A tyrosine on a β-strand sits at the heart of this site, alongside a leucine, a methionine and several acidic side chains. The target is a NUDIX domain-containing protein from Bacillales, and the binder is a 63-residue minibinder.

Target: MYPRANTLGLMIKDNCILLEEFEGKHSKGTGLYYRPIGGTIELGERSDVALIREYSEELGVDISINRYMSCIENIFKIDESVGHEITQIYLVDFKDTNLYEKDLFTVTEGNRVSYAMWIEKEDIITGKKILYPDGLTELLRRGFA

Starting binder: GVEFIDLEAKDFEDAEKLAREYFKKNKKETTERPFIFFFIEIGGEEKEFALRKKTLKLVLIER

In silico complex, binder last:
Amino acid sequence: MYPRANTLGLMIKDNCILLEEFEGKHSKGTGLYYRPIGGTIELGERSDVALIREYSEELGVDISINRYMSCIENIFKIDESVGHEITQIYLVDFKDTNLYEKDLFTVTEGNRVSYAMWIEKEDIITGKKILYPDGLTELLRRGFA
Amino acid sequence: GVEFIDLEAKDFEDAEKLAREYFKKNKKETTERPFIFFFIEIGGEEKEFALRKKTLKLVLIER
């Protein structure tokens, strides 16, 4: 087993972030939790290229990389399983600006379907909604430059 | 997964009204999700919709 090389996009509209909604068991409990769009970096793939690919595959949309934000390392446990992720985080923009007016995005990954939506930063910062990976909420509290 | 609620409506305006009525009636039983999901049949065609709880706006779910 290896740490997962991962990449995630921060898509921002006003005070909201585009986040995928999940329900289930997670490291802080059971229930609803949220993650930015992205996924595993494949062997030989640069992380920014991977992120563009993931948005295309999962949402069917094209994006621009605005800038590199940070790298976050997470080691966590769910039941008896250890998770370990190294995540490259980018600030991203839709190329088609009409997409900022869309309220709900269908996320497709194989046979699985989920939904992404604009979540207010305040809900994340106050802890009303749980955001993964750990460290991302603190990044949001500090603001973006 | 997400639970979809089945509805039948005359048109979009009626669909939004019915979705809003569902939310009002079931406020205590709905999850903390920002949206409520519906399968709504309009004119014999079933489509997927979501009602945003914060705005009470019904939107068509497109792929």

That tyrosine, Y115, forms a hydrophobic patch with target L104 and M117, which binder V2, P34, F35, F37 and I61 cover. Every structure and effect on binding here is a prediction model's guess, presumably a sensible one, and none is measured. Each mutant is built on the running best and compared with it, beginning with the starting binder.

## Mutant 1: R33M and R52K

Binder R33 forms salt bridges with target E21 and E23 and rests against target L32, while binder R52 pairs with target D103. Substituting methionine and lysine is expected to reduce affinity sharply. No reliable binding mode emerges. Methionine cannot form salt bridges, a plausible cost, but either substitution could be responsible.

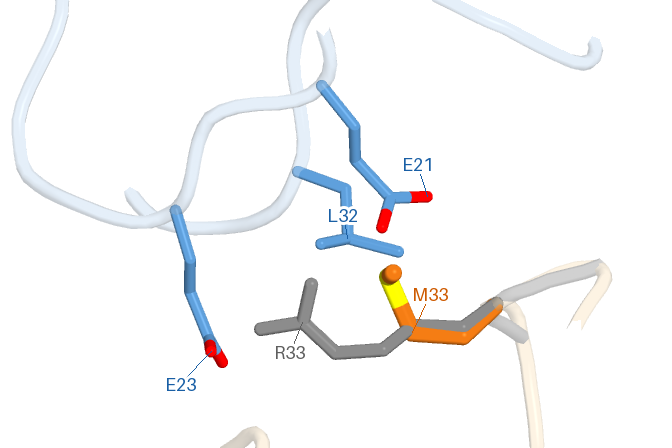
R33M overlaid on the earlier pose near target E21, E23 and L32, with the old side chain gray, the new one orange and target residues blue. Throughout, dashed lines are the polar contacts of just the one model drawn; the discussion ignores those that don't recur across predictions.

## Mutant 2: R33L and F35R

Leucine replaces the same arginine, and arginine replaces binder F35, which lies against target D103, L104 and M117. The pair is expected to reduce affinity greatly, and the binder's placement becomes uncertain. It probably suffers from losing a charge beside glutamates, gaining one on a hydrophobic patch, or both.

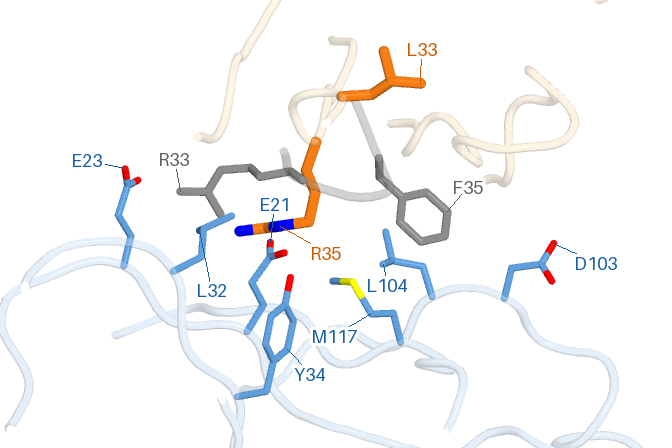
F35R and R33L overlaid on the earlier pose, with target E21, E23, L104 and M117.

## Mutant 3: G1R and E48L

Binder G1 only grazes target E23, as binder E48 does target Y115. Changing them to arginine and leucine is expected to reduce affinity severely. The model finds no convincing complex, which such faint original contacts do not explain.

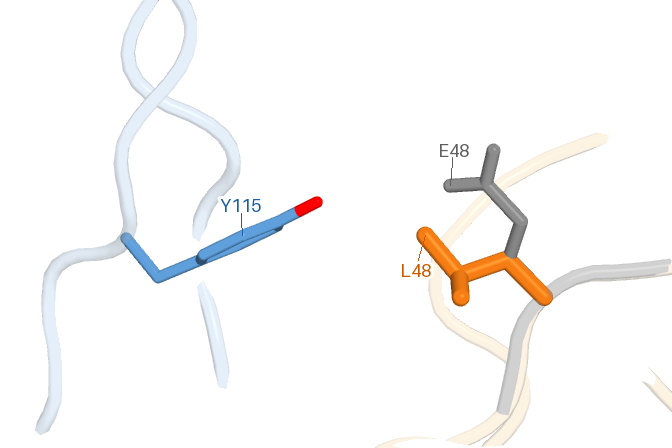
E48L overlaid on the earlier pose beside target Y115.

## Mutant 4: R33I and R52L

Aliphatic side chains replace the binder arginines that pair with target E21, E23 and D103. A large reduction in affinity is expected. The binder has no dependable placement, perhaps because neither new residue can complement those acids.

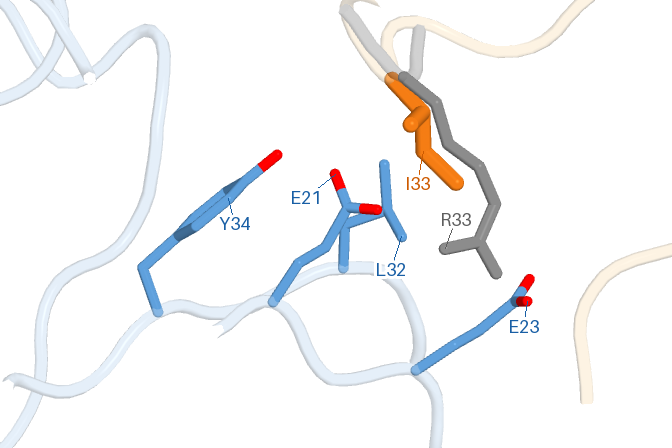
R33I overlaid on the earlier pose, with target E21, E23, L32 and Y34.

## Mutant 5: F37W and E62D

Binder F37 sits against target L104 and Y115, and binder E62 makes a backbone hydrogen bond to target T106. This mutant is expected to reduce affinity steeply and yields no trustworthy complex. Tryptophan may be too bulky here, though its effect cannot be separated from that of the shorter acid.

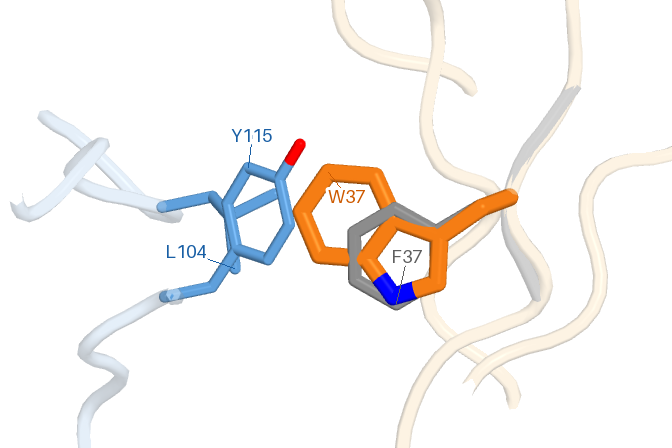
F37W overlaid on the earlier pose beside target L104 and Y115.

## Mutant 6: V2P and F37Y

Binder V2, in the N-terminal loop, touches target Y115, as does F37 from the binder's second strand. Proline and tyrosine together are expected to enhance affinity, and this mutant becomes the running best.

Binder P2 still meets target Y115, and binder Y37 meets target L104 and Y115, so the contacts reveal no clear cause. Proline may stiffen the loop, while tyrosine keeps the aromatic ring and adds a polar tip.

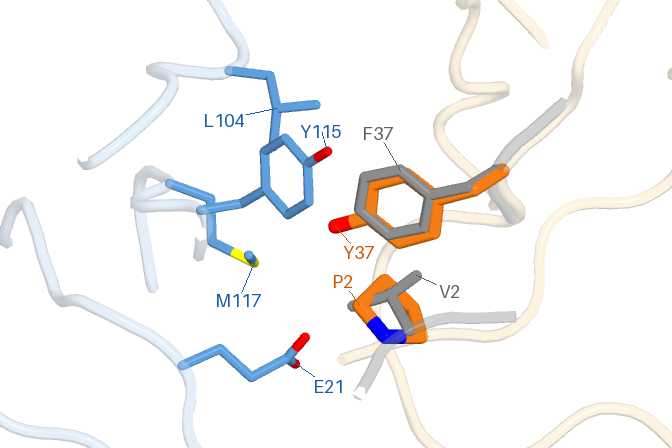
F37Y and V2P with target E21, L104, Y115 and M117.

## Mutant 7: R33L and E62D

In the running best, binder R33 still bridges target E21 and E23, and binder E62 still bonds to target T106. With leucine and aspartate, affinity is expected to be much reduced, and no clear binding mode remains. Each substitution has appeared only in company, but the lost positive charge is the likelier cause.

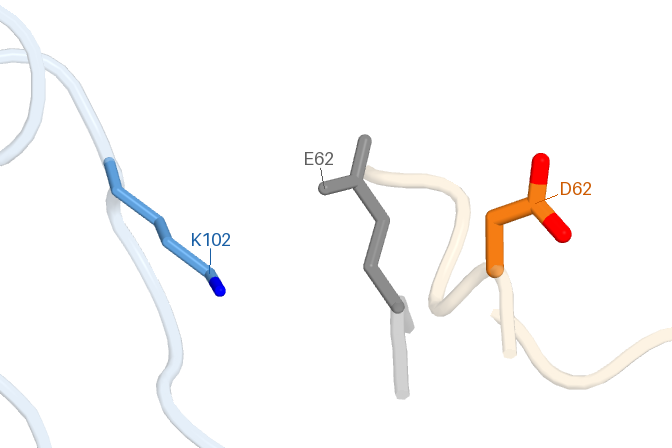
E62D overlaid on the earlier pose near target K102.

## Mutant 8: T31S and P34T

Both positions lie in the loop before the binder's second strand, where T31 makes no lasting target contact and P34 touches target M117. The substitutions are expected to enhance affinity, and both join V2P and F37Y in the running best.

Binder T34 keeps the M117 contact and hydrogen-bonds to target E21, including through the backbone, while binder S31 has no steady partner. Unlike proline, threonine offers an amide hydrogen and a hydroxyl, which may explain the gain, although T31S could contribute.

Nearby contacts shift too. Binder R33 leans on target E21 in place of L32, and binder F35 leaves target D103. Binder R52 trades its D103 salt bridge for a hydrogen bond to the backbone of target W118.

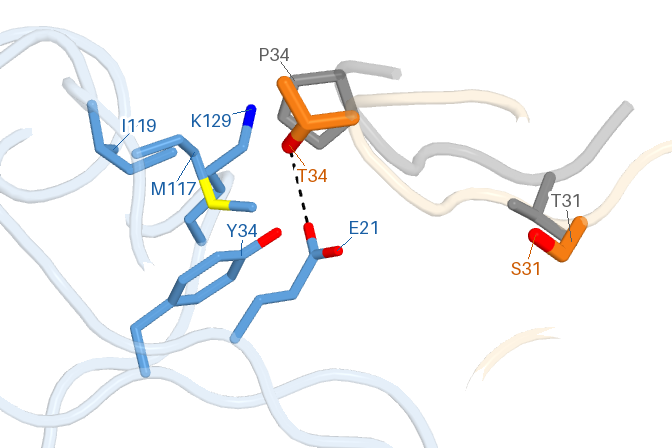
P34T and T31S with target E21, Y34, M117, I119 and K129.

## Mutant 9: P2A and E62Q

Binder P2 rests on target Y115, and binder E62 holds the backbone bond to target T106. Alanine and glutamine are expected to reduce affinity substantially. A2 now only brushes Y115, and Q62 loses the bond, just skimming target K102 and T106. Both ends of the binder seem to loosen.

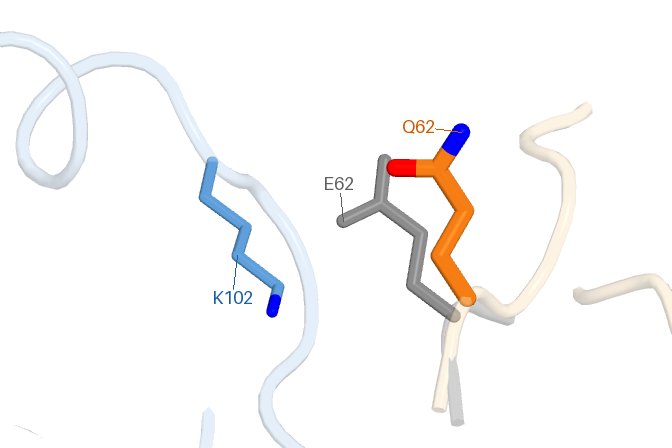
E62Q beside target K102.

## Mutant 10: F35Y and K57P

Binder F35 covers target L104 and M117, while K57, on the binder's fourth strand, forms a salt bridge with target D103. Here the expected result is a drastic reduction in affinity, with no settled complex. Proline removes the charge and may distort the strand, and the tyrosine hydroxyl may fit poorly against nonpolar neighbors.

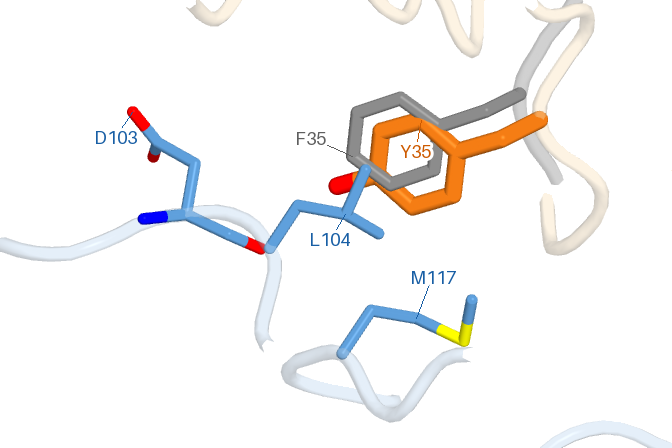
F35Y overlaid on the earlier pose, with target D103, L104 and M117.

## Mutant 11: R33W and R52K

Binder R33 pairs with target E21 and E23, and binder R52 reaches the backbone of target W118. Tryptophan and lysine are expected to reduce affinity strongly. Binder W33 spreads over target E21, F22, E23 and L32 and hydrogen-bonds to E23, while binder K52 finds no stable partner. Broader packing apparently cannot make up for the lost arginine interactions.

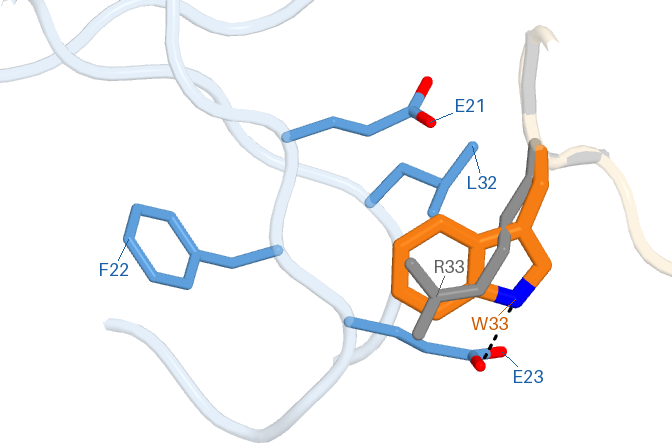
R33W with target E21, F22, E23 and L32.

## Mutant 12: E32Q and R52Q

Glutamine replaces both binder E32, which grazes target L32, and binder R52, which bonds to target W118. Affinity is expected to stay about the same, so the running best stands. Binder Q32 settles against target L32, while binder Q52 loses the bond and only brushes target D103. Either that bond matters little or the new packing offsets its loss.

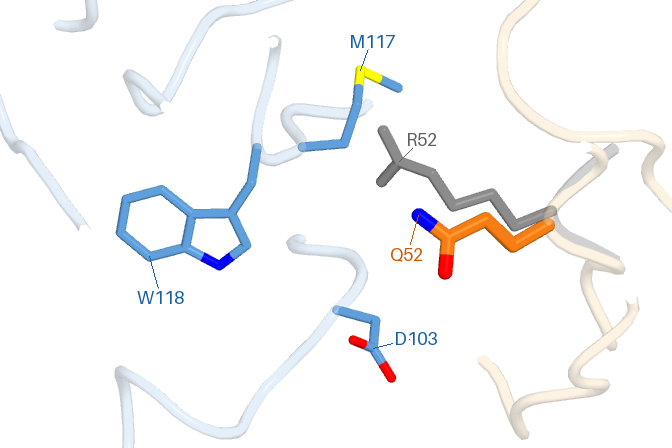
R52Q with target D103, M117 and W118.

## Mutant 13: E48D and E62D

Two binder glutamates are shortened: E48, at the fringe of target Y115, and E62, bonded to target T106. Little change in affinity is expected, and neither substitution is kept.

Binder D48 loses touch with the target, while binder F4 gains contact with Y115. Binder D62 keeps the backbone bond and adds a salt bridge to target K102. Aspartate thus seems tolerable here, pointing suspicion toward F37W and R33L in mutants 5 and 7.

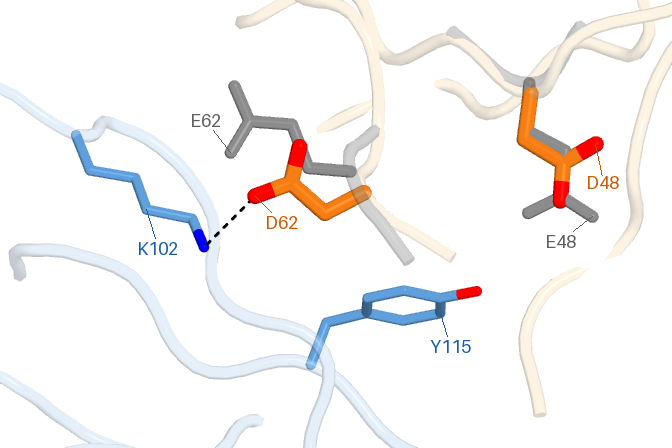
E62D and E48D with target K102 and Y115.

## Mutant 14: P2L and K54Y

Binder P2 contacts target Y115, and binder K54 forms a salt bridge from a loop to target E120. Introducing leucine and tyrosine is expected to reduce affinity by a wide margin. The model cannot place the binder reliably, possibly because of a looser terminus, the missing charge pair, or both.

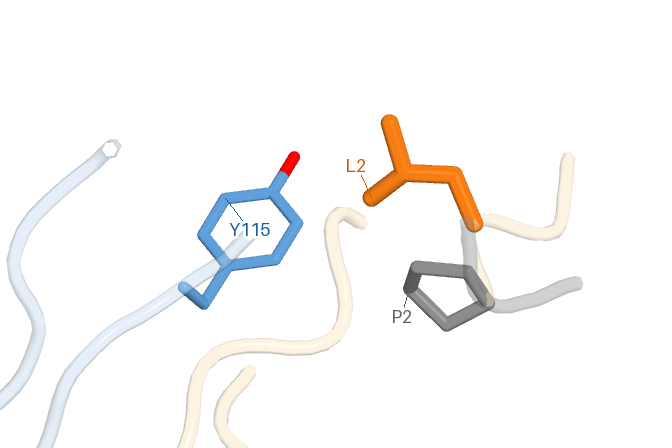
P2L overlaid on the earlier pose beside target Y115.

## Mutant 15: F35P and V59W

Both binder residues lie on strands, F35 against target L104 and M117, and V59 against target D103. Greatly reduced affinity is expected, and no credible complex forms in the model. Proline removes the aromatic ring and probably disrupts strand pairing, while tryptophan may crowd the space valine occupies.

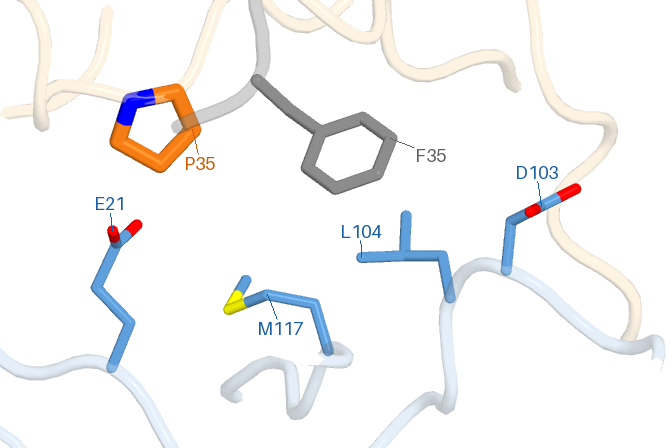
F35P overlaid on the earlier pose, with target E21, D103, L104 and M117.

## Mutant 16: E32W and K54Y

Aromatic residues replace binder E32, lightly touching target L32, and binder K54, paired with target E120. This combination is expected to reduce affinity sharply and leaves the binding mode unresolved. Both mutants containing K54Y fare badly, suggesting that the salt bridge matters, though neither isolates it.

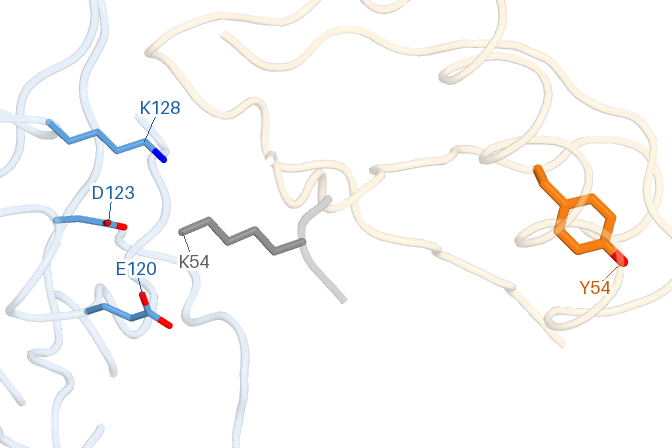
K54Y overlaid on the earlier pose, with target E120, D123 and K128.

## The resulting design

The overall best is mutant 8, carrying V2P, T31S, P34T and F37Y. Together these are expected to enhance affinity greatly over the starting binder, and the interface is predicted with confidence.

Final binder: GPEFIDLEAKDFEDAEKLAREYFKKNKKETSERTFIYFFIEIGGEEKEFALRKKTLKLVLIER

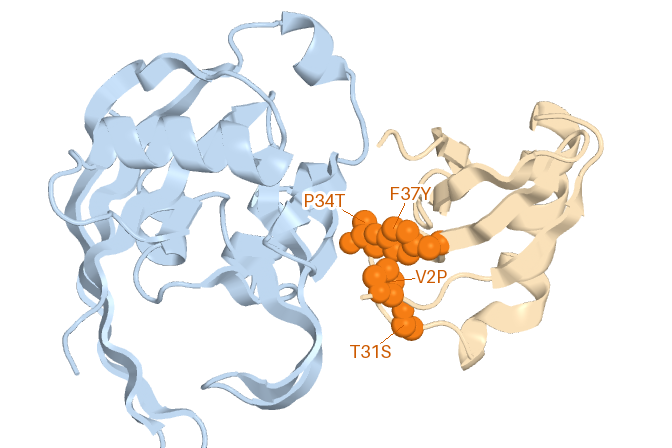
The final complex, with the target pale blue, the binder pale orange and side chains that differ from the start as orange spheres.

The predictions favor a closely fitted hydrophobic center, with binder F35 on target L104 and M117, and binder P2, Y37 and I61 around target Y115. Beside it, they favor a small hydrogen-bonding residue at binder position 34, facing target E21.

Around that center, the favored design answers the target's acids with positive charges: binder R33 for target E21 and E23, binder K54 for target E120, and binder K57, alongside a compact V59, for target D103. Either acid at binder position 62 preserves the backbone bond to target T106, and binder positions 32 and 52 jointly tolerate glutamine.

Because substitutions come in pairs, individual blame remains an inference. Still, the predictions argue against removing the charges at binder positions 33 and 54, putting proline in the strands, replacing F35, or placing tryptophan at 37 or 59.